Substitutions in a nanobody modelled against a kinesin motor domain-containing protein

The target is a kinesin motor domain-containing protein from Gammaproteobacteria, possibly one domain of it: MQFILRIRPINHSDLGSECPYLVDEDDYAMYANGLLDDIASEVGVLSVSRSGDSLNIDVDDKIDEKQLKEIVKPYFSNDRFCKYRFVSLDVMS

The starting binder is a nanobody, numbered sequentially rather than by an antibody scheme: QVQLQESGGGLVQPGGSLRLSCAASGTLIRYFSMGWYRQAPGKERELVASINSLGRAKYAESVEGRFTISRDNVKNTLYLQMNSLKPEDTAMYYCRDRSRNSWGQGTQVTVSS

Folding the sequences together gives this model.
Amino acid sequence: MQFILRIRPINHSDLGSECPYLVDEDDYAMYANGLLDDIASEVGVLSVSRSGDSLNIDVDDKIDEKQLKEIVKPYFSNDRFCKYRFVSLDVMS
Amino acid sequence: QVQLQESGGGLVQPGGSLRLSCAASGTLIRYFSMGWYRQAPGKERELVASINSLGRAKYAESVEGRFTISRDNVKNTLYLQMNSLKPEDTAMYYCRDRSRNSWGQGTQVTVSS
Repeated sequence: MQFILRIRPINHSDLGSECPYLVDEDDYAMYANGLLDDIASEVGVLSVSRSGDSLNIDVDDKIDEKQLKEIVKPYFSNDRFCKYRFVSLDVMS
Repeated sequence: QVQLQESGGGLVQPGGSLRLSCAASGTLIRYFSMGWYRQAPGKERELVASINSLGRAKYAESVEGRFTISRDNVKNTLYLQMNSLKPEDTAMYYCRDRSRNSWGQGTQVTVSS
């Protein structure tokens, strides 16, 4: 089963005491590739590919959307919150 | 600029142990998936072990149970503990930042009586 995870870079409206600086385009791409490799290492994930802000995630048929959300959730918290943001996770049909 | 420096290779007898280290600079390895690869003469470079930013490790079937990948985020260093070494483990071992396609120069491991 395939899903699309959409992320985005930090923008000016996100800036504040928690995230004081933008992440430039090259650094964002670096962190997005890191996210791809991290998700690809999870149990039940068969493959991950990235095109810009979209990660295409192929998972074992036993994994549903709710389970995949829980699998990816840790990668959007703590010191990653200022690297990239979660936008959506959708089933590809 | 990412720089990766491997060390800890050498000559060891079958059944012995070695610990490889990879000192990283120009990046904080804690945010990225890291890996150890090896290449024996005449063979393609193969993944031995990987560890993602949350510490989830994967191993090649041929080394599972014998090798342990780990990292020290304070020292910015990746490790490979190799136990129960076999002649088939003889290869050049490379550290890689998988997210940035950065490689170290390699450290030779030779398992021979």

All structures and outcomes are computed predictions, and none has been checked by experiment.

The first variant changes S to A at position 53, in the binder's CDR2 loop, where the serine hydrogen bonds to target D38 and R80. Computed binding goes down, and the starting design remains the template. The variant has no reliable bound pose, but removal of the hydroxyl is a likely cause.

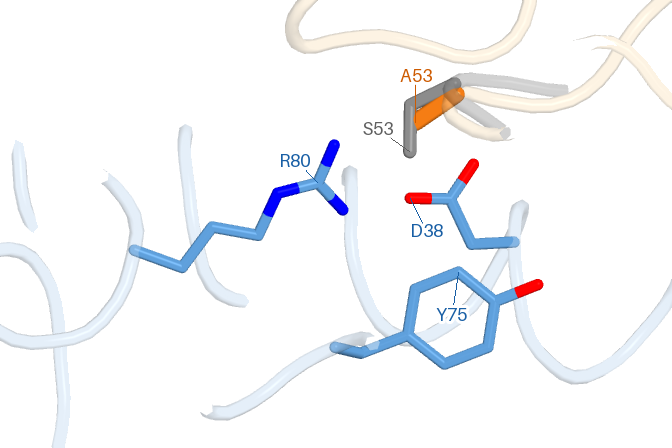
S to A at position 53, overlaid on the template pose near target D38, Y75 and R80, with the old side chain gray, the new one orange and target residues blue. Only one of the repeated predictions is pictured each time, with dashes for its possible hydrogen bonds; only those that persist from model to model count as bonds in the text.

The next substitution, S to Q at position 53, puts a longer polar side chain where the serine meets target D38 and R80. It is disfavored by the calculation, and again the binder cannot be placed with confidence. Glutamine can form hydrogen bonds, so the site may also require serine's short reach.

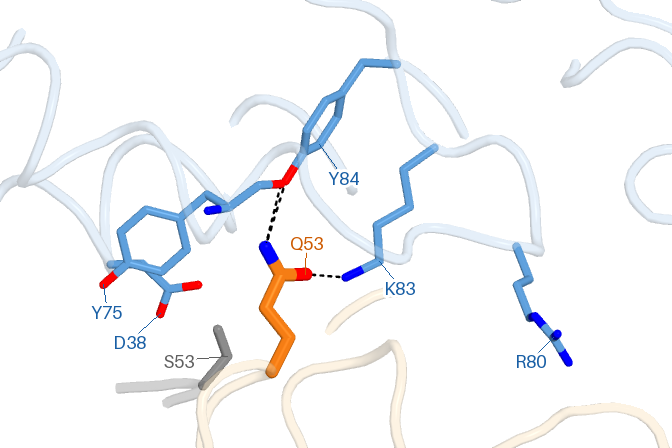
S to Q at position 53, with target D38, Y75, R80, K83 and Y84.

In CDR1, S to R at position 33 replaces a serine resting against target D37. The modelled interaction gets stronger, and this variant becomes the template. The arginine still lies against D37, while binder R98 gains packing and a salt bridge there and binder S99 loses its hydrogen bond to it. More positive charge around this aspartate probably explains the gain.

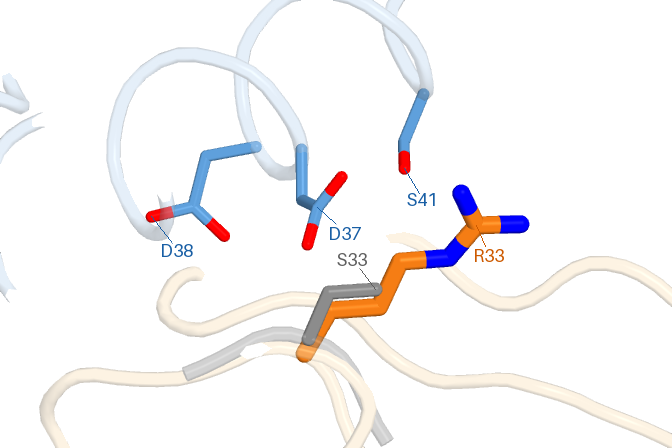
S to R at position 33, with target D37, D38 and S41.

One variant combines S to N at position 53, L to F at position 54 and S to D at position 99. In the template, S53 bonds to target D38 and R80, L54 lies against target P74 and Y75, and S99 grazes target G34 and D37. Computed binding falls steeply, leaving no dependable pose. Crowding in CDR2 and a negative charge near D37 are both plausible causes, but their effects cannot be separated.

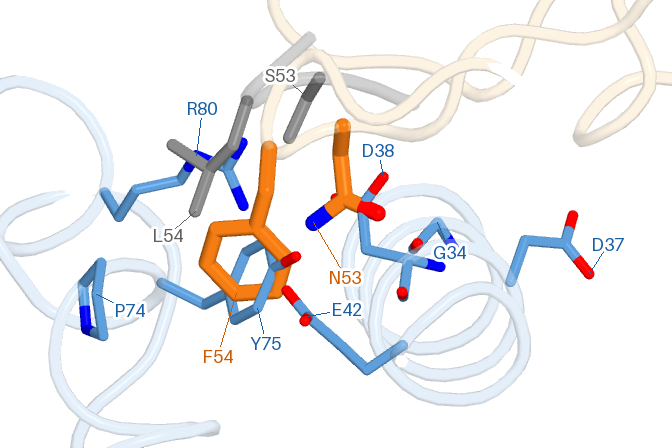
L to F at position 54 and S to N at position 53, overlaid on the template pose near target D38, P74, Y75 and R80.

A single substitution, S to N at position 99, enlarges the CDR3 residue that skims target G34 and D37. It is predicted to destabilize the complex. The pose shifts, bringing the asparagine against target Y31. CDR1 makes new contacts with target G34 and K83, but binder R30 loses its salt bridge to target D79, and binder Y31 its packing against target Y31 and K83. The rearrangement seems to cost more than it returns.

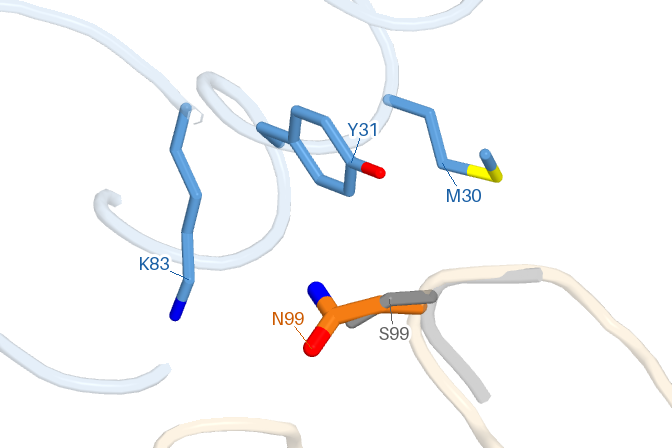
S to N at position 99, with the template overlaid on the new pose near target M30, Y31 and K83.

The same lightly engaged serine is next replaced by a branched nonpolar residue, S to V at position 99. The calculation favors this variant, which becomes the template. Valine sits against target N33 and D37, although binder N52 loses its hydrogen bond to the target D38 backbone. A compact hydrophobic group may fit this helix surface better than a polar one.

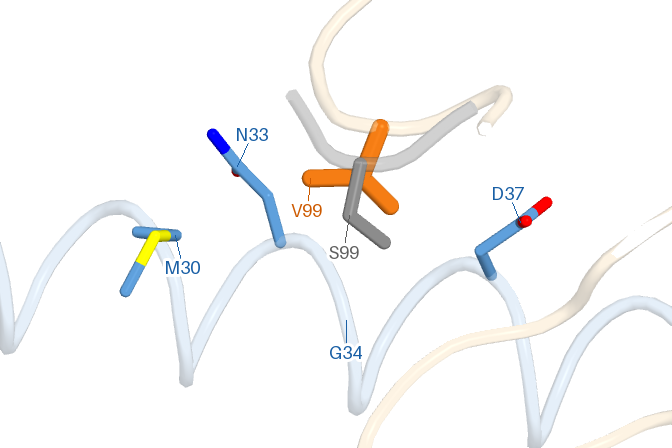
S to V at position 99, with target M30, N33, G34 and D37.

Changing F to Q at position 32 removes a CDR1 ring that covers target M30, Y31 and G34. The modelled interaction gets much weaker, and no trustworthy pose emerges. A flexible amide is probably a poor match for this largely nonpolar patch, where glycine leaves room for a ring to approach the helix.

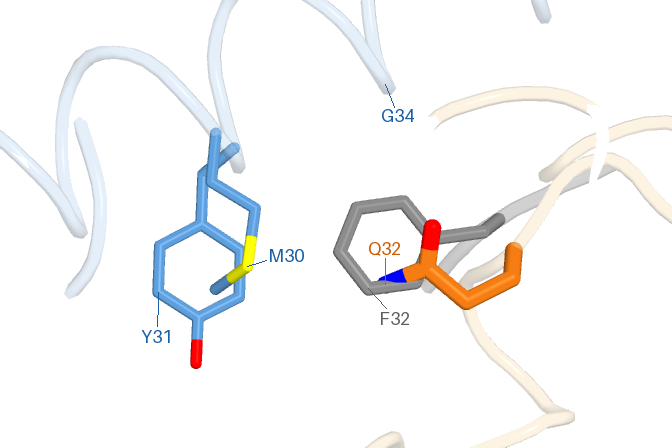
F to Q at position 32, overlaid on the template pose near target M30, Y31 and G34.

In CDR2, R to Y at position 56 replaces an arginine that lies along target E42 and forms a salt bridge with it. The substitution is predicted to be harmful. Tyrosine only brushes target E42 and Y75, which suggests that its ring does not make up for a lost polar interaction with the glutamate.

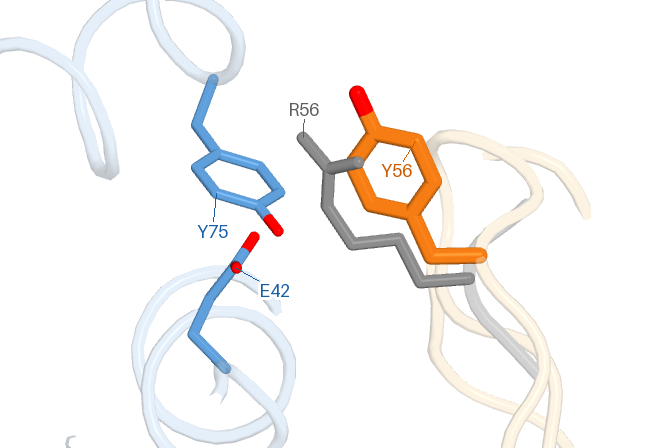
R to Y at position 56, with target E42 and Y75.

The next variant carries R to P at position 33. In the current template, this arginine contacts target D37 and S41 and has its own salt bridge to D37. The calculation strongly disfavors the change. Proline touches target G34 and D37 without pairing charges, and among other shifts the neighboring binder residues Y31 and F32 lose some packing. Both the missing charge and a constrained backbone may contribute.

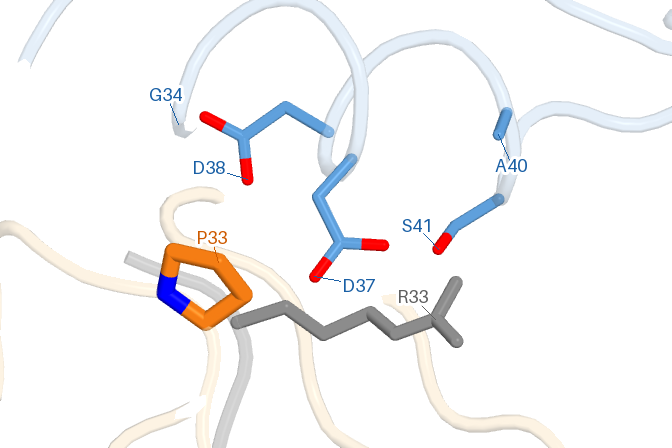
R to P at position 33, with target G34, D37, D38, A40 and S41.

Three substitutions then enter together: R to Q at position 30, Y to D at position 31 and R to H at position 56. Beforehand, binder R30 and R56 form salt bridges with target D79 and E42, respectively, and binder Y31 rests against target Y31, D79, R80 and K83. Computed binding goes up, and all three pass into the template. Q30 has no lasting contact and D31 only grazes target K83, whereas H56 lies against target E42 and hydrogen bonds to it. Binder N52 gains hydrogen bonds to E42 and the target D38 backbone. A better CDR2 network may outweigh the CDR1 losses, though no single substitution can be credited.

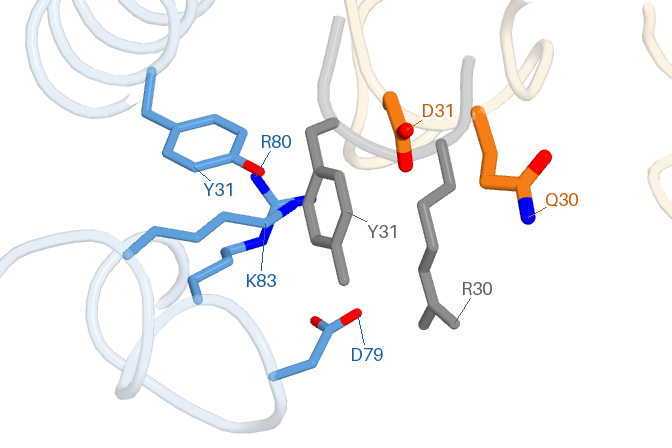
Y to D at position 31 and R to Q at position 30, with target Y31, D79, R80 and K83.

Farther along CDR2, K to Q at position 58 alters a residue in marginal contact with target A40 and S41. The change is predicted to be harmless but brings no gain, so the template keeps lysine. Glutamine meets S41 and hydrogen bonds to its backbone, perhaps merely replacing a bond to water.

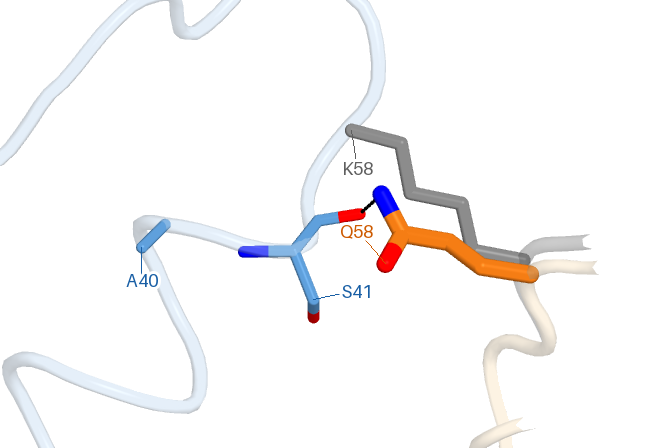
K to Q at position 58, with target A40 and S41.

In CDR3, R to F at position 98 exchanges an arginine that contacts target D37 and pairs with its charge. The modelled interaction gets weaker. Phenylalanine still touches D37, but the salt bridges from binder positions 98 and 33 both disappear, as does the bond from binder N52 to target E42. New contacts from binder V99 to target G34 and D37 apparently cannot compensate.

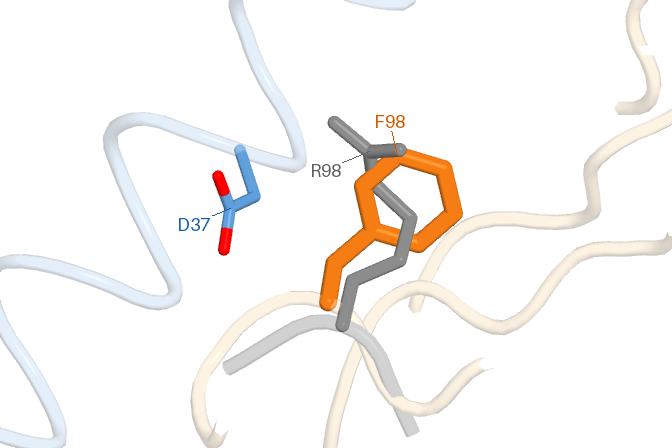
R to F at position 98, with target D37.

With D to S at position 31, the binder gives up a negative charge that just reaches target K83. Computed binding is essentially unchanged, and aspartate stays in the template. Serine makes equally faint contact with K83, so neither side chain appears to contribute much.

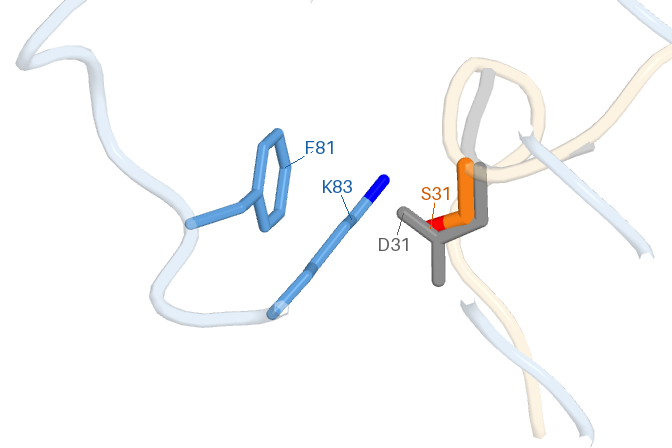
D to S at position 31, with target F81 and K83.

Another combination joins R to K at position 33, L to P at position 54 and R to K at position 98. Both arginines form salt bridges with target D37, and the leucine lies against target P74, Y75 and R80. The set is predicted to destabilize the complex greatly, and its pose is uncertain. Since lysine preserves charge, the cause may be the loss of arginine's hydrogen-bonding geometry, the proline in CDR2, or both.

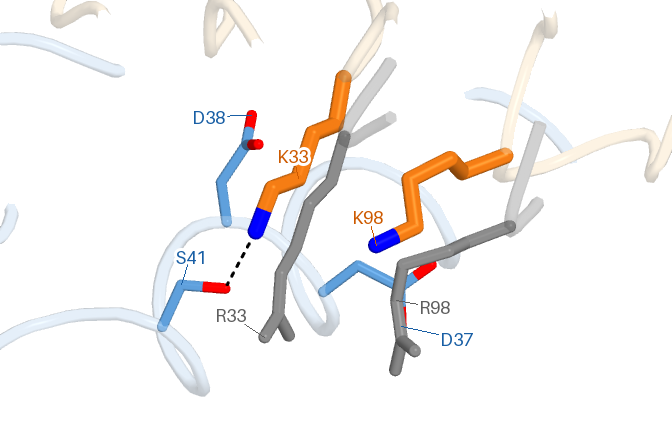
R to K at positions 33 and 98, with target D37, D38 and S41.

On its own, R to N at position 33 puts a short neutral amide where arginine meets target D37 and S41. Computed binding drops sharply. Asparagine hydrogen bonds to D37, but binder R98 no longer packs there and binder N52 loses its bond to target E42. The arginine therefore seems to support neighboring contacts as well as supplying charge.

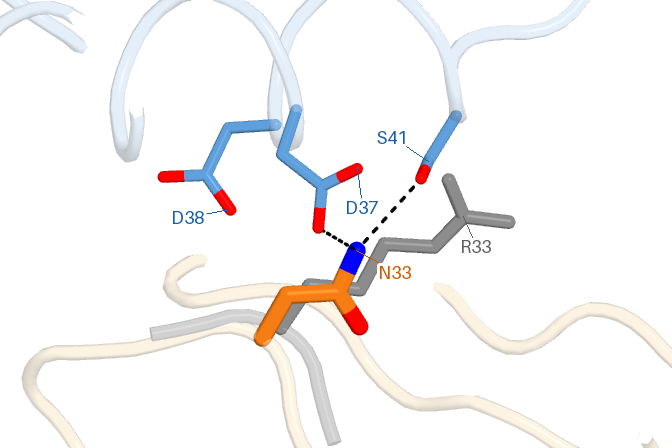
R to N at position 33, with target D37, D38 and S41.

The substitution R to P at position 100 affects a CDR3 residue that only skims target M30. It is disfavored by the calculation. Proline makes no persistent contact, and binder N52 loses its bond to the target D38 backbone. The local contacts hardly explain this result, though altered loop shape might.

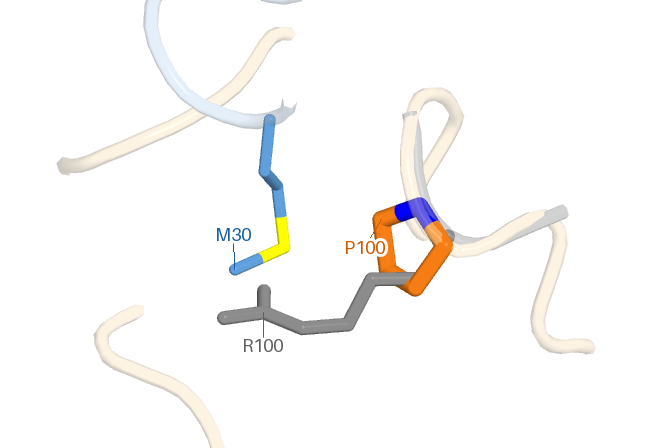
R to P at position 100, with target M30.

Changing F to Y at position 32 adds a hydroxyl to the ring lying over target M30, Y31 and G34. This is predicted to be very harmful. Tyrosine keeps only the G34 contact. As with glutamine, the patch seems to reject a polar group, which here may also displace the ring.

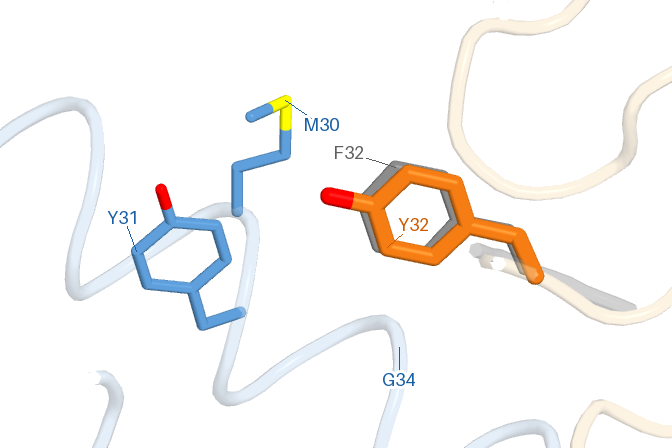
F to Y at position 32, with target M30, Y31 and G34.

In CDR2, L to A at position 54 shortens the side chain that spans target P74, Y75 and R80. The modelled interaction becomes far weaker. Alanine reaches only Y75, and the bond from binder N52 to the target D38 backbone is lost. Leucine's bulk probably both covers this surface and steadies the loop.

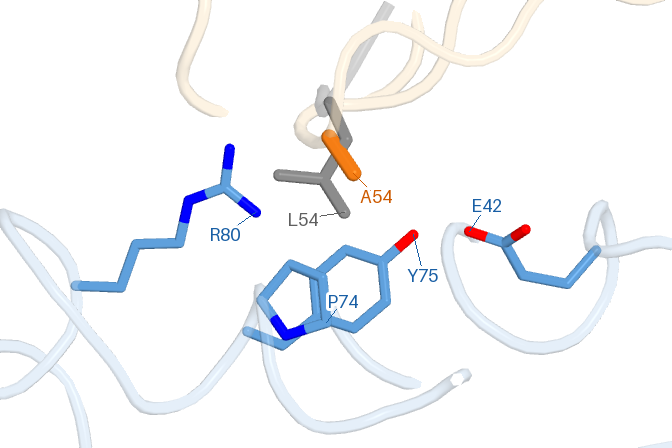
L to A at position 54, with target E42, P74, Y75 and R80.

Beside it, S to L at position 53 replaces a serine whose backbone and side chain both hydrogen bond to target D38 and R80. The calculation heavily disfavors this variant and yields no credible pose. A bulky nonpolar residue likely fails to fit a tight polar site, in keeping with the other replacements here.

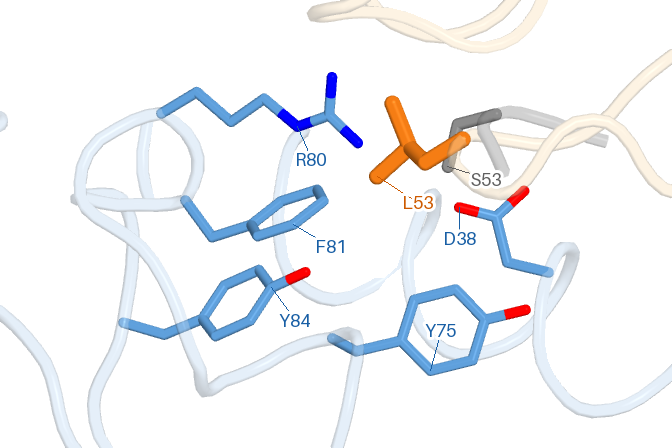
S to L at position 53, with target D38, Y75, R80, F81 and Y84.

The best design overall is the template carrying R to Q at position 30, Y to D at position 31, S to R at position 33, R to H at position 56 and S to V at position 99. Its computed binding is far better than that of the starting nanobody, and its interface is predicted with confidence.

Its sequence is: QVQLQESGGGLVQPGGSLRLSCAASGTLIQDFRMGWYRQAPGKERELVASINSLGHAKYAESVEGRFTISRDNVKNTLYLQMNSLKPEDTAMYYCRDRVRNSWGQGTQVTVSS

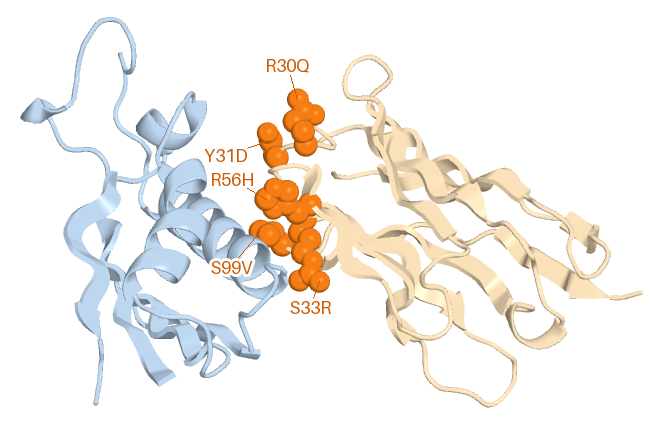
The whole final complex, with the target pale blue, the binder pale orange and side chains that differ from the start as orange spheres.

Against this target, the predictions favor an interface carried by binder positions 32, 33, 52, 53, 54, 56 and 98. Nonpolar contact comes from phenylalanine at 32, over target M30, Y31 and G34, and from leucine at 54, against target P74, Y75 and R80. Arginines at 33 and 98 pair with target D37. Position 53 favors serine, whose small size and hydroxyl appear to suit target D38 and R80. Position 56 favors a polar partner for target E42, such as histidine or arginine. Binder N52, never itself varied, hydrogen bonds to target S41, E42, Y75 and the D38 backbone. Outside this core, valine is preferred to serine or asparagine at 99, while positions 31 and 58 tolerate the polar alternatives tested.

The predictions argue against polar groups at 32, even a tyrosine hydroxyl, and against neutral residues at 33 or 98. They also disfavor replacing the serine at 53, trimming the leucine at 54, and placing tyrosine at 56 or proline at 100.